# A nanobody interface on KhpA

The surface covered by this nanobody was a largely helical face of KhpA, a bacterial RNA-binding protein, together with an adjoining loop. All structures and binding effects described here were computed, not measured. Residues are numbered sequentially along each chain, without an antibody numbering scheme.

Target: MNNTESLLNFLTESLIDNKSKYRVNRLESDNNILYSIQVSKDDLGRVIGKGGKTANAIRSFIYACNRNGKKINIKFEEL

Starting binder: EVQLVESGGGLVQPGGSLRLSCAASGGTINTGFAGWFRQAPGKEREFVAAINTRNGLTAYADSVKGRFTISADNSKNTAYLQMNSLKPEDTAVYYCAKTTSSGGRDWGQGTLVTVSS

Here is the predicted structure of the unmutated complex.
């Protein structure tokens, strides 16, 4: 697991209560990587935050350490 | 608006130590995440350390585990990076970032750390 994925897991897992309903799926295409972060129904609101601000802060941290080459997208959804 | 000021950088010999500070004004540090990132000349910015300021949980890049410690002092609205056993490959400009309840995240201007004999 690279440092970017480790950071993503840390940022998300530190916010959720039900870690047994946590899954990360990585989908890669030519120019994009999509991280699909699945959490319990009860945790989804905490991860997204009011107005999406928590989710956007997570994206900002990940984008800040993103390597050249591929665009990273992060999607939060119910497991 | 939150403003971030990094300090504590400098020239140090291999094996030495430095403590970086990231003082925040215009908001509080205890509302989310704080982190340190670094960028060496000619390289991309990389993650160094992060802390969840609400519960104290931390994460580190593999290259710094056991040598660097991130902490936060909410009463001083400041995050710290204690860097021990410094190596030439730690030479970089170090940036702090934090999330805020007022919407967003910003970088400081950076503080230069040079590790050279």
């Amino acid at each position: 697991m690279n440092n970017t994925e480790s950071l993503l897991n840390f940022l998300t897992e530190s916010l959720i209560d039900n870690k047994s309903k946590y899954r990360v799926n990585r989908l890669e295409s030519d120019n994009n990587i999509l991280y699909s972060i699945q959490v319990s129904k009860d945790d989804l609101g905490r991860v997204i935050g009011k107005g999406g601000k928590t989710a956007n802060a997570i994206r900002s941290f990940i984008y800040a350490c993103n390597r050249n080459g591929k665009k990273i997208n992060i999607k939060f959804e119910e497991l | 608006e939150v403003q971030l000021v990094e300090s504590g950088g400098g020239l140090v010999q291999p094996g030495g130590s430095l403590r970086l500070s990231c003082a925040a004004s215009g908001g509080t540090i205890n509302t989310g995440f704080a982190g340190w990132f670094r960028q060496a000349p000619g390289k991309e910015r990389e993650f160094v350390a992060a802390i969840n300021t609400r519960n104290g949980l931390t994460a580190y890049a593999d290259s710094v585990k056991g040598r660097f410690t991130i902490s936060a002092d909410n009463s001083k609205n400041t995050a710290y990076l204690q860097m021990n056993s410094l190596k030439p490959e730690d030479t970089a400009v170090y940036y702090c970032a934090k999330t805020t309840s007022s919407g967003g995240r910003d970088w400081g201007q950076g503080t230069l750390v040079t590790v050279s004999s």

The target presented Leu7, Phe10, Leu11, Ser14 and Leu15 along one helical stretch and Ala57, Ser60, Phe61 and Ala64 along another. The binder met them with all three CDRs and several framework residues, while its Glu44 reached the loop at Arg67 and Asn68. This design was the initial running best.

## 1. N52E

With N52E, the binder was predicted to bind far more loosely. Asn52 in CDR2 had packed against the target's Ser14 and hydrogen-bonded to it. The variant had no reliable pose, but a longer, charged side chain plausibly suited that close polar contact poorly.

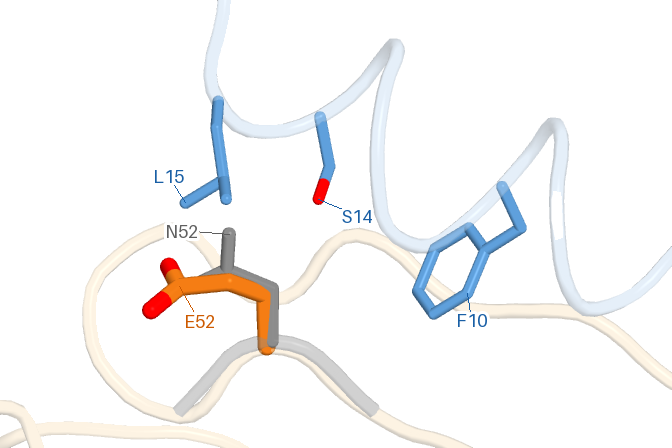
N52E laid onto the earlier pose, with the old side chain gray, the new one orange, and target Phe10, Ser14 and Leu15 blue. These views use one predicted model apiece and draw its polar contacts as dashes; a bond that most other predictions lack is treated as absent in the text.

## 2. N52D+T99M

Relative to the running best, N52D+T99M probably bound far worse. Aspartate removed the hydrogen-bond donor at binder position 52, while methionine enlarged CDR3's Thr99, which had rested on target Ala57 and Phe61. No dependable pose emerged, and the two effects could not be separated.

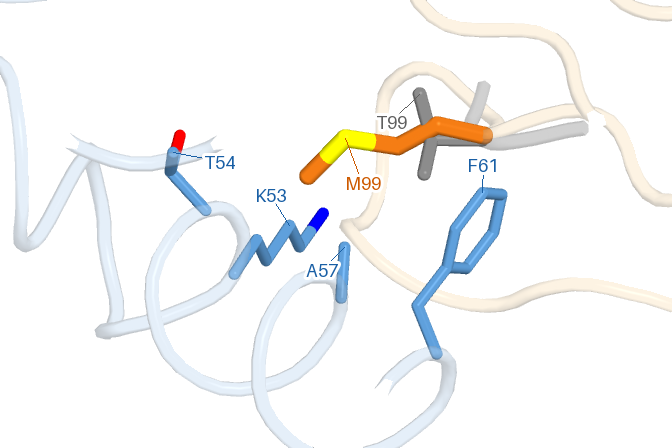
T99M laid onto the earlier pose, near target Lys53, Thr54, Ala57 and Phe61.

## 3. N55S

Carrying N55S, the binder was expected to bind about as well as the running best, which was retained. The shorter serine lost CDR2's hydrogen bond to the backbone of target Ser14, and binder Glu44 stopped packing on Asn68. Both contacts appeared dispensable.

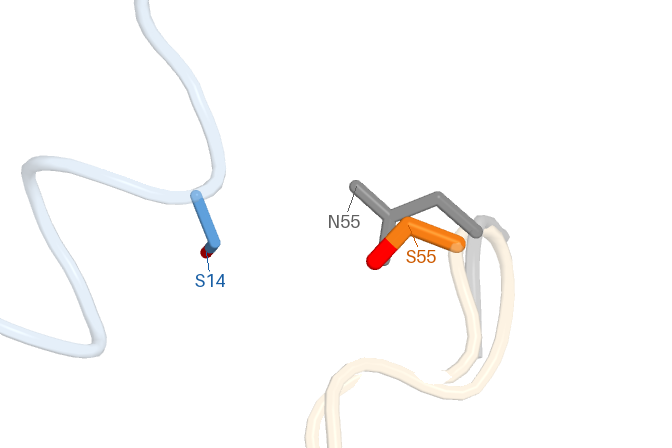
N55S beside target Ser14.

## 4. G35D

G35D was a large downgrade to predicted binding. Gly35 in CDR1 had just grazed the target's Phe61. The variant could not be placed confidently, perhaps because aspartate put both bulk and charge beside an aromatic ring.

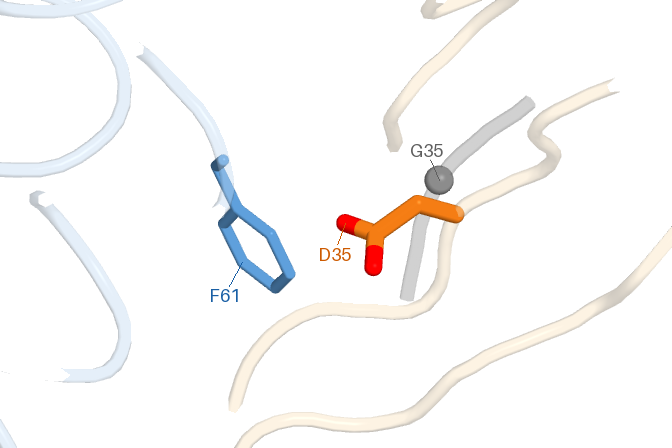
G35D beside target Phe61.

## 5. F33T

Once F33T was introduced, modelled binding became far looser. Phe33 in CDR1 had bridged both helical stretches, packing on target Phe10, Leu11, Leu15 and Phe61. Small, polar threonine presumably could not fill this hydrophobic space, and no convincing pose was found.

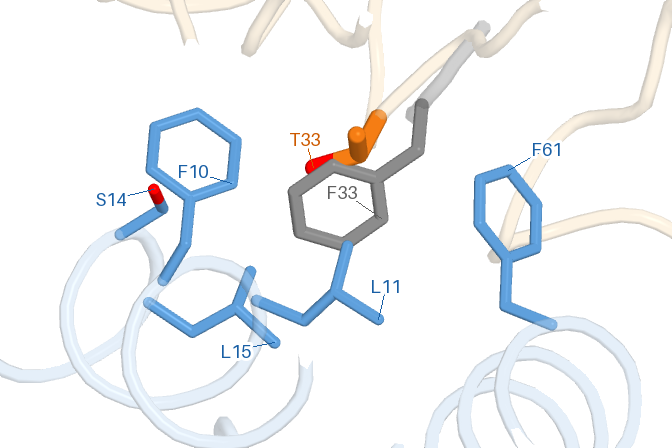
F33T among target Phe10, Leu11, Ser14, Leu15 and Phe61.

## 6. G32L

G32L probably bound far better and became the running best. Gly32 in CDR1 had made no persistent contact, whereas leucine brushed target Leu15 and Thr54. Such light contact hardly explained so large a gain; leucine may also have restrained the loop next to the binder's Phe33.

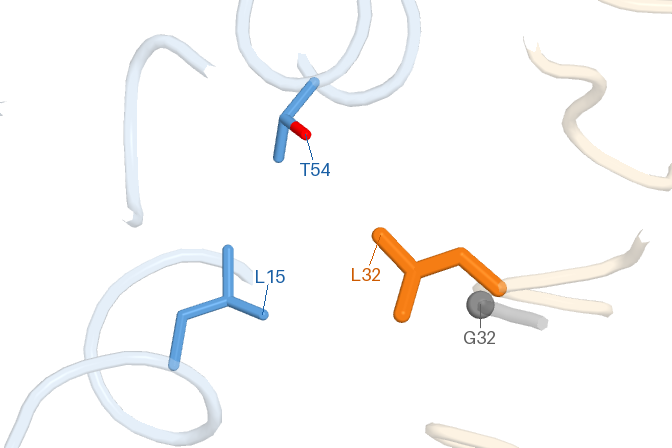
G32L near target Leu15 and Thr54.

## 7. G35Y

Carrying G35Y, the binder was probably far weaker than the running best, and its pose was uncertain. An uncharged aromatic residue thus fared no better than aspartate where glycine had skimmed target Phe61, suggesting a lack of room.

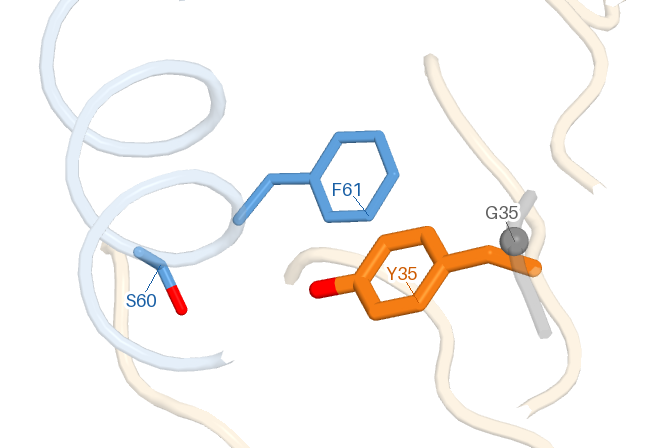
G35Y near target Ser60 and Phe61.

## 8. N52E

On the G32L background, N52E was again a major downgrade in predicted binding. This time a pose was available: glutamate still packed on target Ser14, but the hydrogen bonds from binder positions 52 and 55 were both gone. Since N55S had been tolerated, the bond from Asn52 was likely the more important loss.

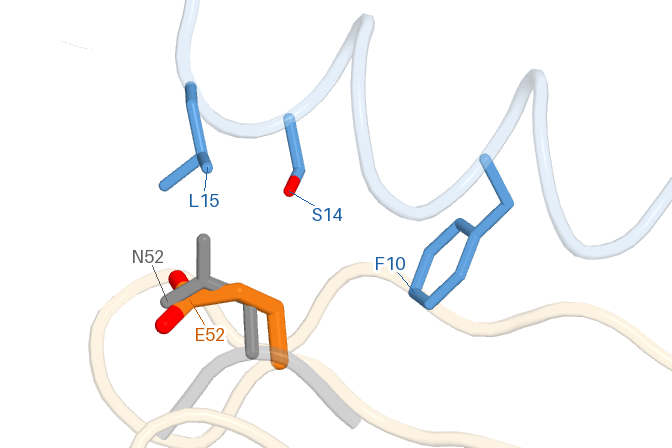
N52E near target Phe10, Ser14 and Leu15.

## 9. G35D

With G35D added to the G32L design, computed binding was much looser. As before, no trustworthy pose resulted, consistent with the space between binder position 35 and target Phe61 remaining tight.

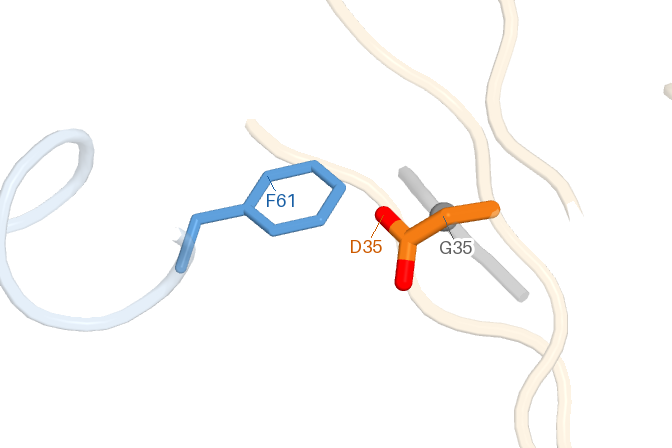
G35D beside target Phe61.

## 10. A34W

Relative to the running best, A34W probably bound about the same and was not kept. Tryptophan, like alanine, only grazed target Phe61, so this CDR1 side chain may have pointed away from the interface. Elsewhere, binder Phe33 regained packing on Phe10, absent in the running best, while Phe37 lost contact with Phe61.

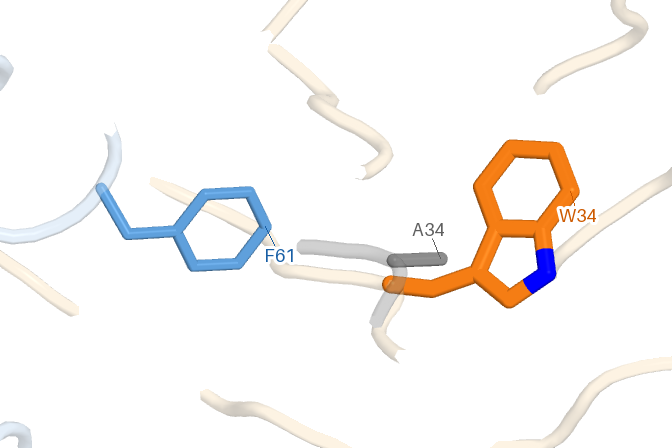
A34W near target Phe61.

## 11. L32N

L32N probably made a weaker binder than the running best. Asparagine lost leucine's light contacts with target Leu15 and Thr54. Renewed packing of binder Phe33 on Phe10 and a backbone hydrogen bond from Asp62 to target Asn3 did not compensate. As the two side chains are similar in size, leucine's hydrophobicity seemed to matter.

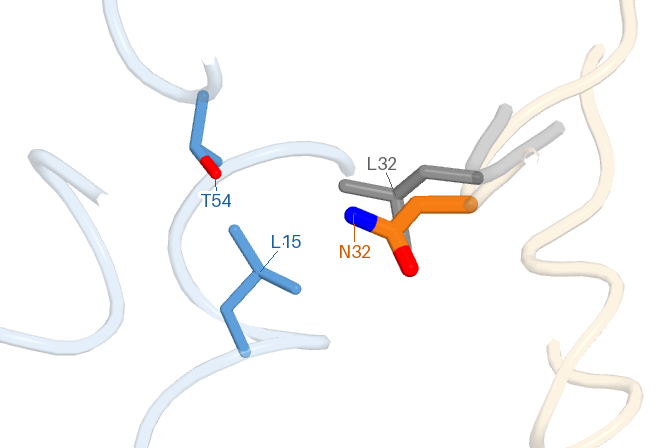
L32N near target Leu15 and Thr54.

## 12. F33I

F33I was a severe downgrade to modelled binding and left no reliable pose. In the running best, Phe33 packed on target Leu11, Leu15 and Phe61. Hydrophobicity alone was apparently insufficient, as branched isoleucine lacks the reach and flat face of the ring.

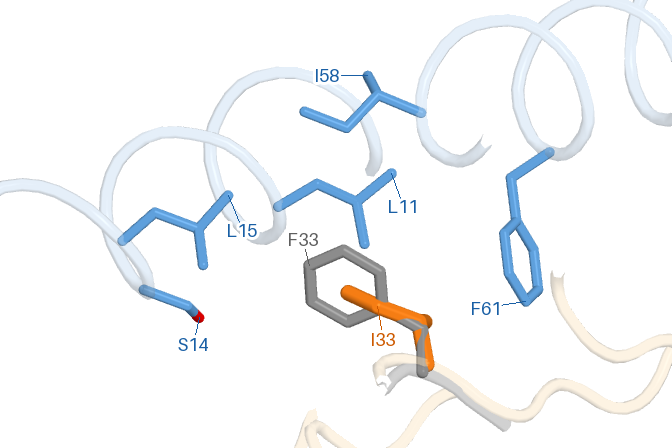
F33I among target Leu11, Ser14, Leu15, Ile58 and Phe61.

## 13. A97L+T99M

With A97L+T99M, the binder was predicted to bind more loosely. Both enlarged CDR3 residues kept their target partners: Phe61 for Leu97, and Ala57 and Phe61 for Met99. However, binder Asn52 and Asn55 lost their hydrogen bonds to Ser14, and Leu57 its packing there, while Phe33 gained contact with Phe10 and Ser14. The combined bulk may have tilted CDR2 away from the target.

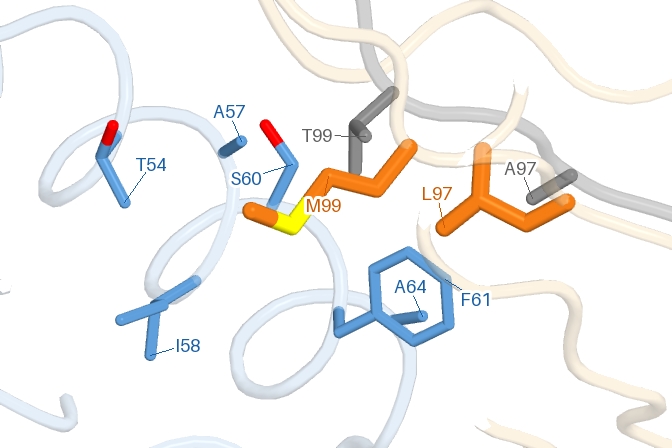
A97L+T99M near target Thr54, Ala57, Ile58, Ser60, Phe61 and Ala64.

## 14. F33K+T58Y

Against the running best, F33K+T58Y probably bound far worse, with no credible pose. Lysine replaced the ring lying against target Leu11, Leu15 and Phe61, and tyrosine replaced a CDR2 threonine that had only brushed Phe10. Earlier results at position 33 made lysine the likelier cause, although neither mutation was tested alone.

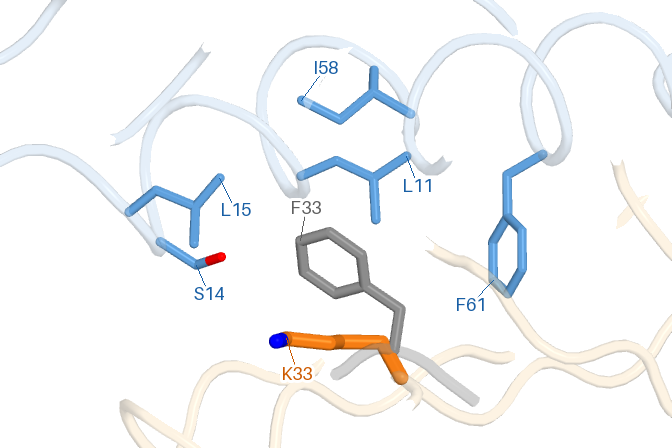
F33K laid onto the earlier pose, among target Leu11, Ser14, Leu15, Ile58 and Phe61.

## 15. N30S+A34L

Carrying N30S+A34L, the binder was probably stronger, and both CDR1 mutations joined G32L in the running best. Position 30 made no lasting contact before or after, and position 34 still only grazed target Phe61. The distant binder Glu44 gained a hydrogen bond to the backbone of Arg67. The local contacts did not explain the gain, and neither mutation could be credited individually.

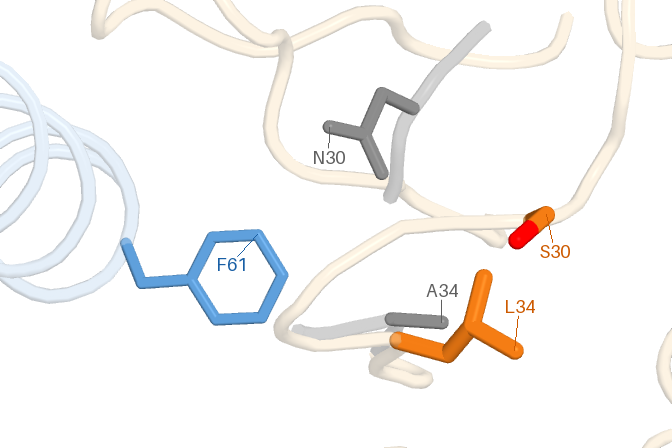
N30S+A34L, with target Phe61.

## 16. T53V

T53V was a large downgrade to expected binding, although neither residue at this CDR2 position steadily touched the target. Binder Glu44 lost its bond to Arg67 and Phe33 gained packing on Phe10, changes that hardly accounted for the drop. Valine matches threonine in shape but lacks its hydroxyl, which may have supported the loop.

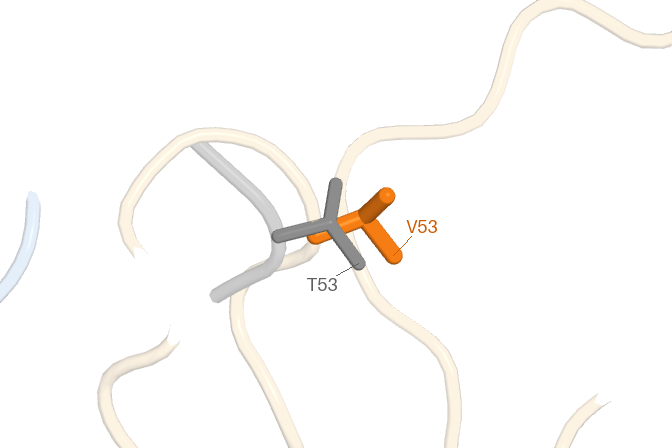
T53V, with no target residue close enough to be drawn.

## 17. R105A

Once R105A was adopted, the binder was predicted to bind more tightly, making this the running best. Arg105 in CDR3 had packed on target Ser60 and Phe61 and hydrogen-bonded to the Ser60 backbone. Alanine kept only the Phe61 contact, while the backbone of binder Phe47 gained a hydrogen bond to Asn3. Removing a long, charged side chain may have let the binder settle more favorably.

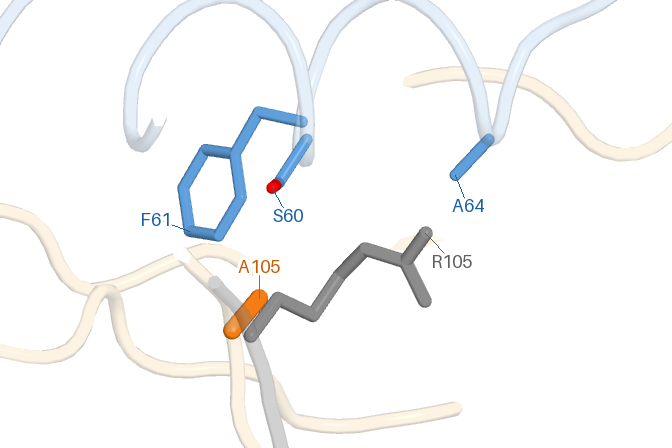
R105A near target Ser60, Phe61 and Ala64.

## What the predictions favor on this surface

The best design overall carried N30S+G32L+A34L+R105A. It was predicted to bind far better than the starting design, with a confidently modelled interface.

Final binder: EVQLVESGGGLVQPGGSLRLSCAASGGTISTLFLGWFRQAPGKEREFVAAINTRNGLTAYADSVKGRFTISADNSKNTAYLQMNSLKPEDTAVYYCAKTTSSGGADWGQGTLVTVSS

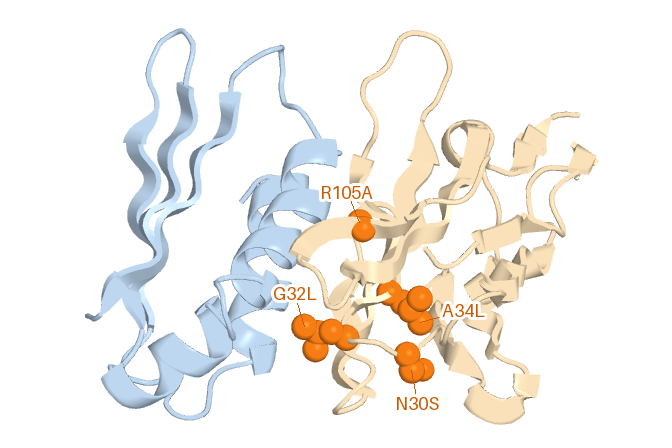
The final complex, with the target pale blue, the binder pale orange and the mutated side chains as orange spheres.

The predictions favored a close hydrophobic fit around target Phe61, Leu11 and Leu15. On the binder, this meant an aromatic Phe33, a nonpolar Leu32 packing on Leu15, glycine at 35, and compact residues at 97, 99 and 105. Beside this core, target Ser14 was best served by the neutral amide of Asn52. Thr53 was worth keeping despite making no steady contact, whereas positions 34 and 55 tolerated change.

The remaining contacts were never tested by mutation. Binder Ala50, Leu57 and Ala59 covered Phe10, framework Phe37 and Phe47 covered Leu7, Trp107 lay on Ala64, and Glu44 bonded to the backbone of the target loop.

The changes to avoid, by these predictions, were loss of the ring at binder position 33, bulk at 35, an acidic residue at 52, a polar one at 32, valine at 53, and joint enlargement of 97 and 99.